Mutating a minibinder against a SHOCT domain-containing protein

The target was a SHOCT domain-containing protein from Bifidobacterium fermentum.

Target sequence: MKRSVREDVVDALKPHKVNWSNKQTLLNLSESLSSNETVTALEYVRCHKDGGYLSLSNQRILFTGMAISISLSAMRISIPISTITSVDIRGRLLRSLYISTAGQSYEFTSLSESFAQCIVNAVSEHVPQTSSGPIDSADRLLKLKQLLDAGVLTQGEYEAKASVLKSAL

Starting minibinder: SSEIDREIENLLRDVLLYRRVQKEQGKGKLPANQRDRLRKAAEYLIKNAKTPKSRRLLRRALRIYREVMSQ

Modelled complex:
């Protein structure tokens, strides 16, 4: 059967014009995605000593390490967006992204400002929406405040999102 | 340590990775956007690394940076 890179992955690469093409890594990424999953942004980044693609889908943040050879496994990290408790971005031109979940933390480096902002926006929009009660709105307001304090949201972004949540209290 | 030192460490780790990829996988020039970000980061750090420790670390990073960017 003929292997191909998924169209959504190809489309997500277009804004970067040309990257260090590694077709095997893009095939590995494509094959790891579920049928109801769509990649909306991706960028070549570094995780510790390994280079690879950091992808944003509607479901998760996925790091796919560059494949070195057929006989060696590349590093792979999968972080469902729903499990993320905090995001922190540091640095000026070589952005570092710090992601926390309940039991783990992750660091990715060498992100562009625009890609880092895409990640922030996705986490911010994925704040759990499963409850209509005041307690859930208060929790989401706390998360928004944490994102503001970390510098992830601007004051204007915070105020717009917060006003919607405050009205649900 | 300082935020400048952390950024210098990240530059160093980036260029070590890129040199390894260029040598081991035969990749040539970095993509234009990635090259531009590295150049701007190097220029910023040259301007802002003030302590002897920071400048020593930056000199090491810049030596490898020049190897990477010359491809």
């Amino acid at each position: 059967m003929k292997r191909s890179v998924r169209e959504d992955v190809v489309d997500a690469l277009k804004p970067h014009k040309v990257n260090w093409s590694n077709k095997q890594t893009l095939l590995n990424l494509s094959e790891s995605l579920s049928s109801n999953e769509t990649v909306t942004a991706l960028e070549y980044v570094r995780c510790h000593k390994d280079g690879g693609y950091l992808s944003l889908s509607n479901q998760r943040i996925l790091f796919t390490g560059m494949a070195i050879s057929i006989s060696l496994s590349a590093m792979r990290i999968s972080i469902p967006i729903s499990t993320i408790t905090s995001v922190d971005i540091r640095g000026r031109l070589l952005r570092s992204l710090y992601i926390s979940t309940a039991g783990q933390s992750y660091e990715f480096t060498s992100l562009s400002e625009s890609f880092a902002q895409c990640i922030v926006n996705a986490v911010s929009e994925h704040v759990p929406q499963t409850s209509s009660g005041p307690i859930d709105s208060a929790d989401r307001l706390l998360k928004l405040k944490q994102l503001l304090d970390a510098g992830v949201l601007t004051q204007g972004e915070y105020e717009a999102k917060a006003s919607v949540l405050k009205s649900a209290l | 340590s300082s935020e400048i030192d952390r950024e210098i460490e990240n530059l160093l780790r980036d260029v070590l990775l890129y040199r390894r990829v260029q040598k081991e996988q035969g990749k040539g020039k970095l993509p234009a956007n990635q090259r531009d970000r590295l150049r701007k980061a190097a220029e910023y750090l040259i301007k802002n690394a003030k302590t002897p420790k920071s400048r020593r670390l930056l000199r090491r990073a810049l030596r490898i940076y020049r190897e990477v960017m010359s491809q």

All structures and binding outcomes described here were computed predictions, not measurements.

The first mutant combined Y18->T with G28->Q and was expected to be a much weaker binder than the starting design, which remained the parent sequence. Y18, on the binder's first helix, had rested against target W20, while G28 in the following loop only grazed that ring. The mutant could not be placed reliably on the target. Losing an aromatic side chain or a flexible loop glycine could each have been responsible.

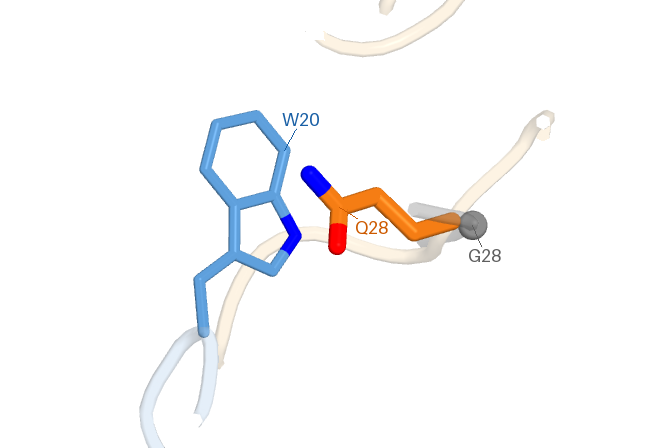
G28->Q near target W20, overlaid on the parent pose, with the old side chain in gray, the new one in orange and the target in blue. These views use one predicted model apiece and draw its polar contacts as dashes; only those that persist from model to model count as bonds in the text.

R13->E together with Q34->F gave a predicted gain. On the first helix, R13 had held a positive charge close to target R46. The glutamate kept contact with R46 and added a salt bridge to target K49. On the second helix, Q34 had hardly reached target Y44, whereas the phenylalanine lay against it. The binder also shifted, reaching target A67 and I68 while its Y18 and V21 left target W20. Better charge matching and aromatic packing were both plausible causes, and neither was tested alone. Both mutations entered the parent sequence.

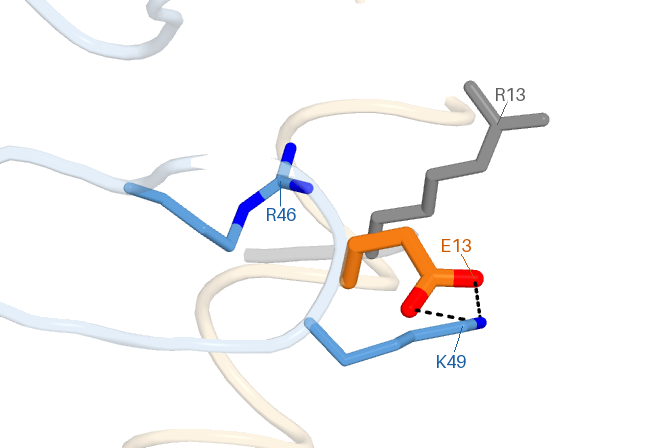
R13->E beside target R46 and K49.

Pairing E3->Y with L17->I was predicted to be very harmful, and the pair was dropped. Binder E3 had only skimmed target G91 and R92, but L17 had sat against target R46 and G51. No dependable complex emerged. Isoleucine branches closer to the backbone than leucine and may have fitted that spot poorly, though the new tyrosine could not be ruled out.

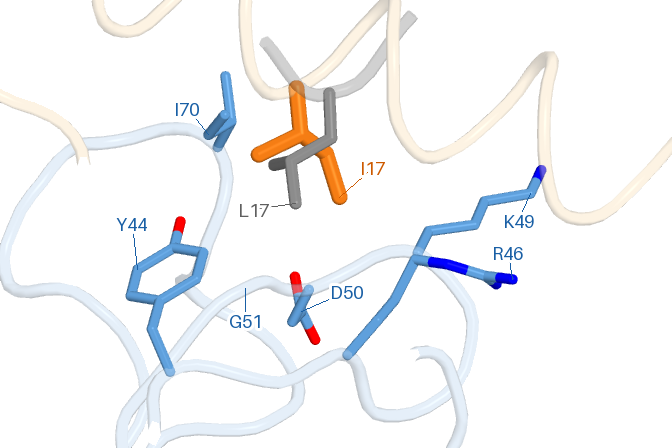
L17->I among target Y44, R46, K49, D50, G51 and I70.

The next mutant, D14->H with R20->Y, was expected to hurt binding badly and was not kept. Binder D14 had formed a salt bridge with target R46 and a hydrogen bond with target S110. Binder R20 had bonded to the backbone of target K49 and touched I68. The mutant's placement was uncertain, perhaps because neither ring could reproduce the interactions of the charged side chain it replaced.

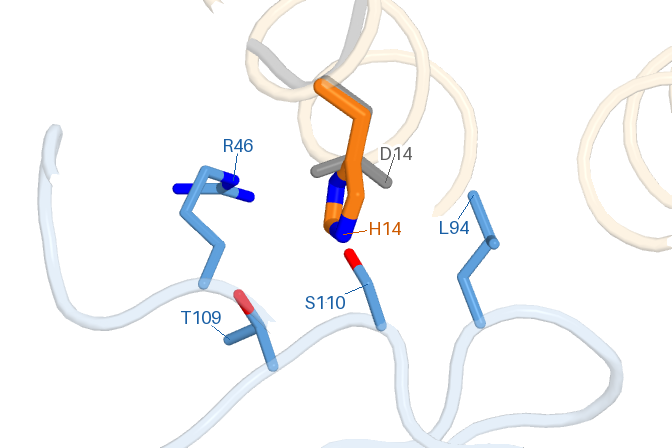
D14->H overlaid on the parent pose, with target R46, L94, T109 and S110.

L30->A plus K40->R produced a large predicted loss, leaving the parent sequence unchanged. In the binder's loop, L30 had leaned on target Y44, but the alanine met target W20 instead, and binder Q25 lost its hydrogen bond to the backbone of target A67. Position 40 made only glancing contact with target L93 as either residue, so shortening the loop leucine seemed the likelier cause.

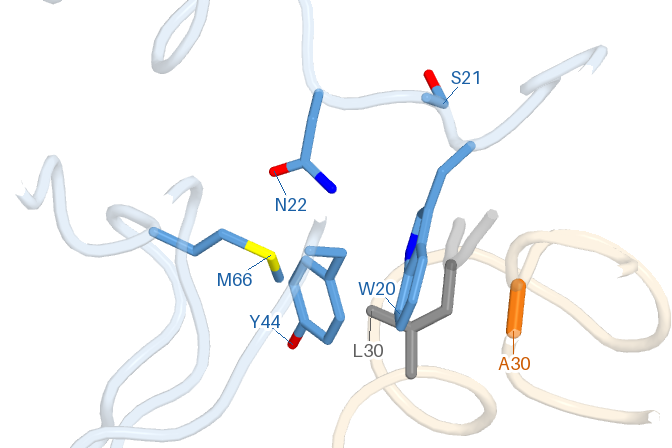
L30->A with target W20, S21, N22, Y44 and M66.

With L11->Y and P31->L, the design was expected to be a far weaker binder and was set aside. Both positions kept their partners, target L94 for residue 11 and target Y44 for residue 31. Elsewhere, however, binder E13 lost its salt bridge to target K49, and binder N10 came away from L94. The bulkier residues, or a loop no longer stiffened by proline, may have disturbed how the first helix sat.

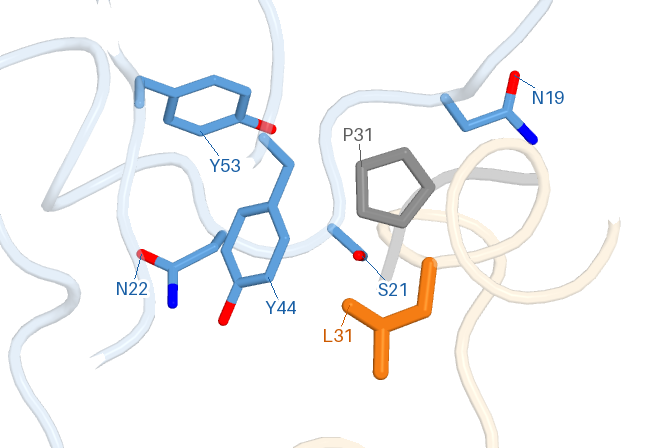
P31->L near target N19, S21, N22, Y44 and Y53.

E13->Y and L38->E were predicted to be strongly harmful together, and neither was retained. The tyrosine still touched target R46 but gave up the salt bridge to K49. On the binder's second helix, L38 had nestled against target L94, which the glutamate scarcely reached. The mutant thus removed an acid from a basic patch and put one beside a hydrophobic residue, and either could explain the result.

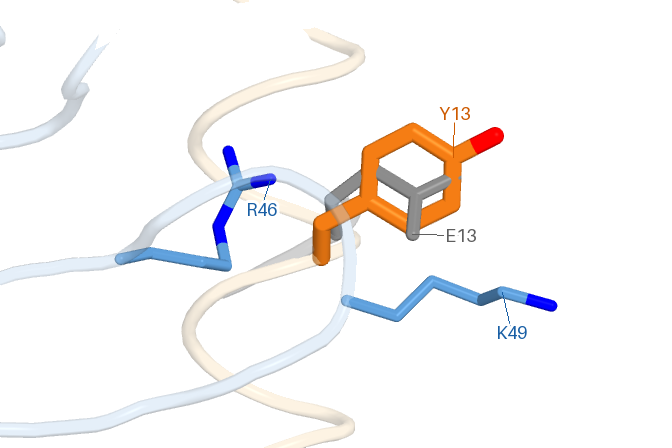
E13->Y next to target R46 and K49.

A large predicted loss followed from D14->V with R37->M, so this mutant was discarded. Binder R37 had made a salt bridge to target E43, hydrogen bonds to the backbone of target Y44 and S110, and contact with target S112. Methionine could supply none of those polar bonds, just as valine could not replace the links from D14 to target R46 and S110. That probably explained why no convincing binding position was found.

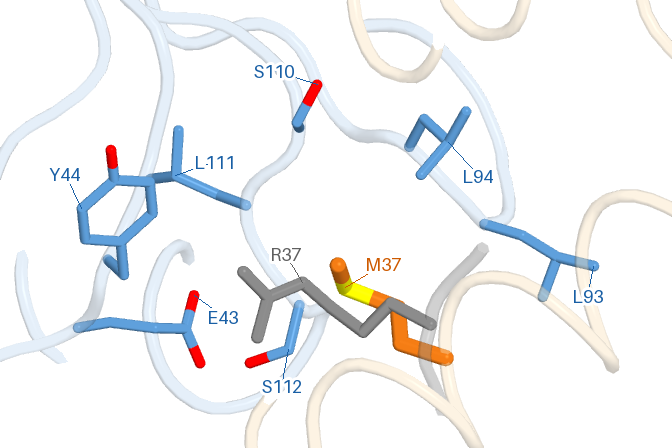
R37->M overlaid on the parent pose, with target residues including E43, Y44, S110 and S112.

The combination of E7->L and E24->A was expected to help. Binder E7 had hydrogen bonded to the backbone of target R92, L93 and L94, and the leucine traded those bonds for hydrophobic contact with L93 and L94. A nonpolar residue may have suited these leucines better, since partly burying a charge is costly. Meanwhile, the alanine gave up most of the contact that E24 had made with target I68. The credit could not be divided between the two mutations, and both joined the parent sequence.

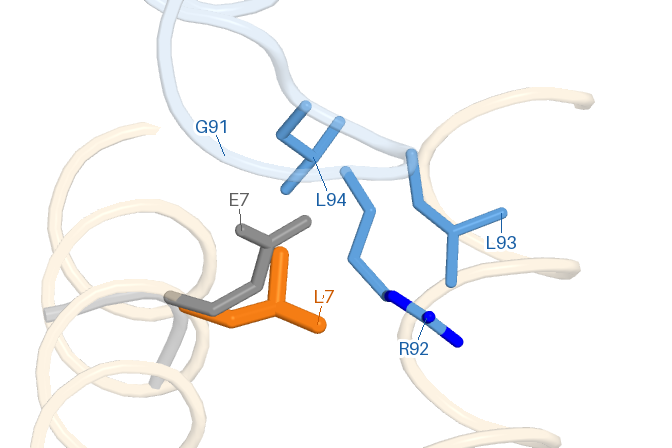
E7->L against target G91, R92, L93 and L94.

Compared with that new parent sequence, G28->S with R37->D was expected to hurt severely and was rejected. Binder G28 had only brushed target S21. Aspartate at 37 replaced a long, positive hydrogen bond donor with a short acid, which would be likely to repel target E43. The mutant had no trustworthy placement, so this explanation rested on the old contacts alone.

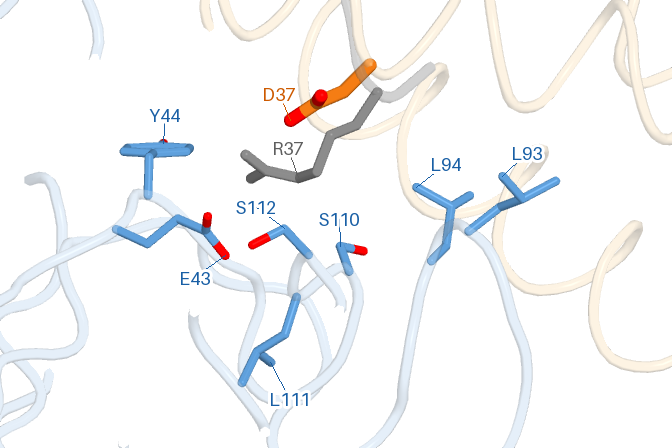
R37->D overlaid on the parent pose, with target residues including E43, Y44, S110 and S112.

The mutant carrying L30->V and L38->F was expected to be a much weaker binder and went no further. Binder L30 had contacted target Y44 and M66, and L38 had contacted target L94. Although both replacements were hydrophobic, the complex could not be modelled with confidence. Shape presumably mattered, with valine too short, phenylalanine too bulky, or both.

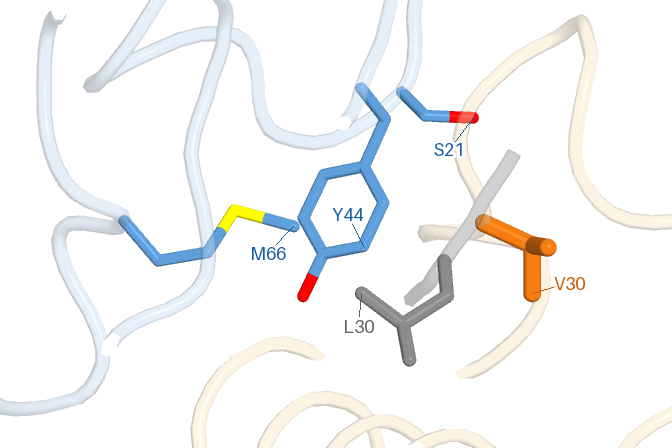
L30->V beside target S21, Y44 and M66.

N10->H plus R37->H brought a large predicted loss, and the parent sequence stood. The binder adopted a different pose. Residue 10, formerly against target L94, now hydrogen bonded to the backbone of target Y44 and S110, as R37 had done. Residue 37 moved over to target W20, Y44 and M66, with no salt bridge to E43. The new contacts apparently did not compensate for the arrangement they displaced.

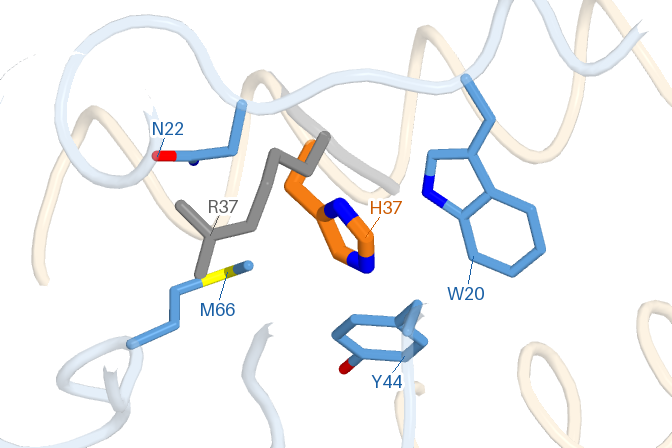
R37->H with target W20, N22, Y44 and M66, showing the old binder laid onto the new pose.

E3->D with N33->S was predicted to be harmless, with no real gain either. Binder residue 3 went from a faint contact with target G91 to no lasting contact. N33 had hovered near target H16 and V18, and the serine formed a hydrogen bond with H16. The binder's loop also added contacts with target S21 and Y53. These additions did not translate into an advantage, and the mutations were not carried forward.

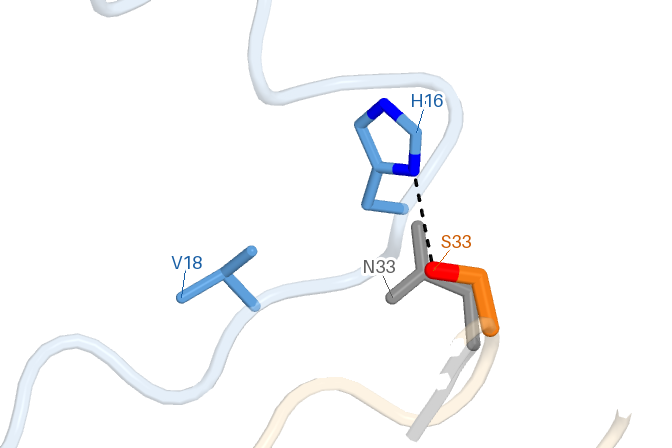
N33->S near target H16 and V18.

Combining E13->S with R37->M was expected to hurt greatly, so neither mutation was adopted. They removed the charges behind the salt bridges to target K49 and E43, along with the arginine's ability to bond to the target backbone. The mutant found no reliable position, consistent with these polar links helping to orient the binder.

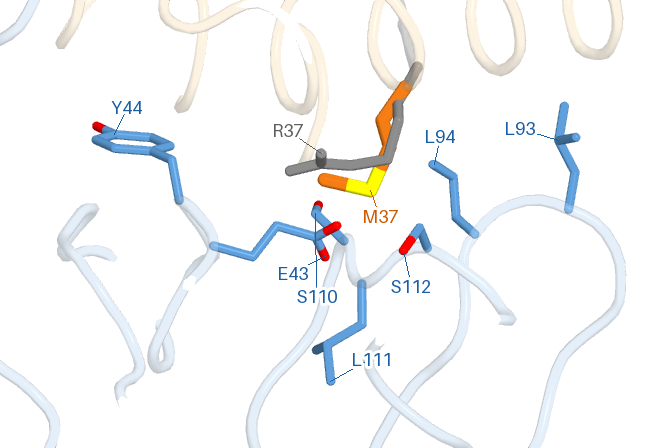
R37->M with target E43, Y44, L93, L94, S110, L111 and S112.

K29->M and A41->E together were predicted to be very harmful and were left out. The backbone of binder K29 had hydrogen bonded to target S21, whereas the methionine lay against target W20. The glutamate at 41 kept the alanine's contact with target L94 and even gained a salt bridge to target R92. However, binder L7 lost target L93 and L94, and binder N10 also lost L94. The new salt bridge may have come at the price of more useful packing.

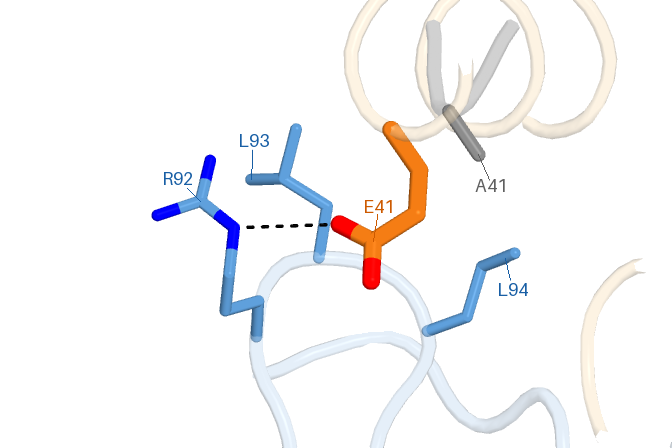
A41->E beside target R92, L93 and L94.

For L7->W with D14->S, the result was a large predicted loss, and the parent sequence was retained. The tryptophan lay on target G91 and R92 instead of L93 and L94. The serine hydrogen bonded to target R46 and S110, but lacked the charge for a salt bridge. Either the displaced hydrophobic contact or the missing charge could have outweighed a new hydrogen bond from binder N10 to R46.

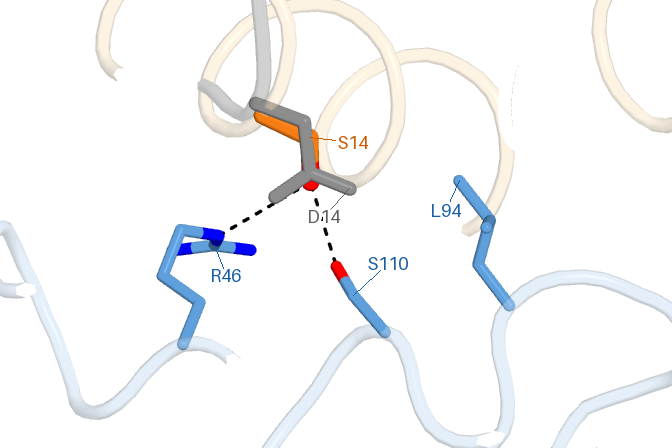
D14->S with target R46, L94 and S110.

The L7->D and D14->L mutant was expected to be a far weaker binder and was not taken up. It put an acid where leucine had met target L93 and L94, and a leucine where an acid had paired with target R46. No credible complex was obtained. The overall composition was unchanged, which suggested that the location of each kind of side chain was what counted.

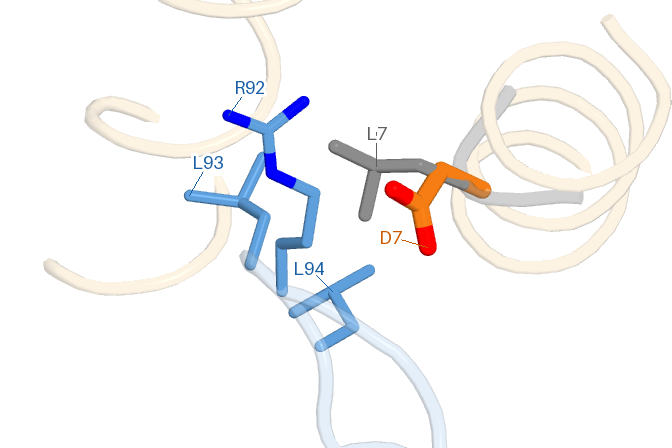
L7->D near target R92, L93 and L94.

The best design overall carried E7->L, R13->E, E24->A and Q34->F. It was expected to be a much stronger binder than the starting design, and its interface was modelled with confidence.

Final sequence: SSEIDRLIENLLEDVLLYRRVQKAQGKGKLPANFRDRLRKAAEYLIKNAKTPKSRRLLRRALRIYREVMSQ

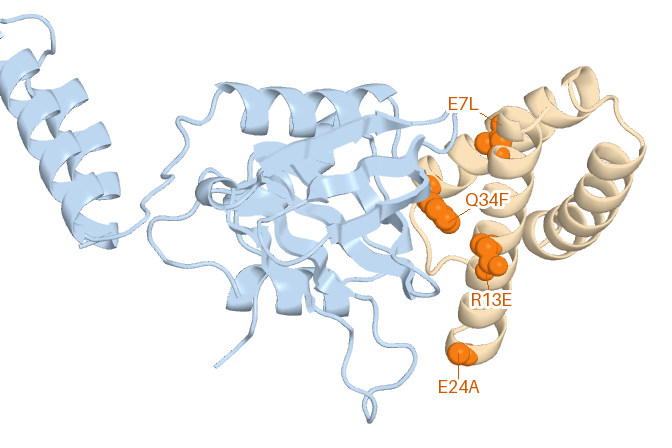
The final complex, with the target in pale blue, the binder in pale orange and the side chains changed by E7->L, R13->E, E24->A and Q34->F as orange spheres.

Because the mutations came in pairs, the preference at any one position remained an inference. The predictions favored matched charges, with binder E13 and D14 facing target K49 and R46, and binder R37 reaching target E43 and the backbone of target Y44 and S110. Every mutant that replaced one of those three residues showed a large predicted loss. They also favored well-fitted hydrophobic side chains: binder L7, L11, L38 and a small A41 around target L94, binder L17 against target R46 and G51, and binder L30, P31 and F34 around target Y44. Binder positions 3 and 33 tolerated mild polar changes, and position 24 did not need its long side chain.

The predictions argued against a positive residue beside target R46, acids facing target L93 and L94, and changes in the size or branching of the interface leucines. An extra hydrogen bond or salt bridge was not expected to pay for disrupting the charge pairs and hydrophobic contacts already in place.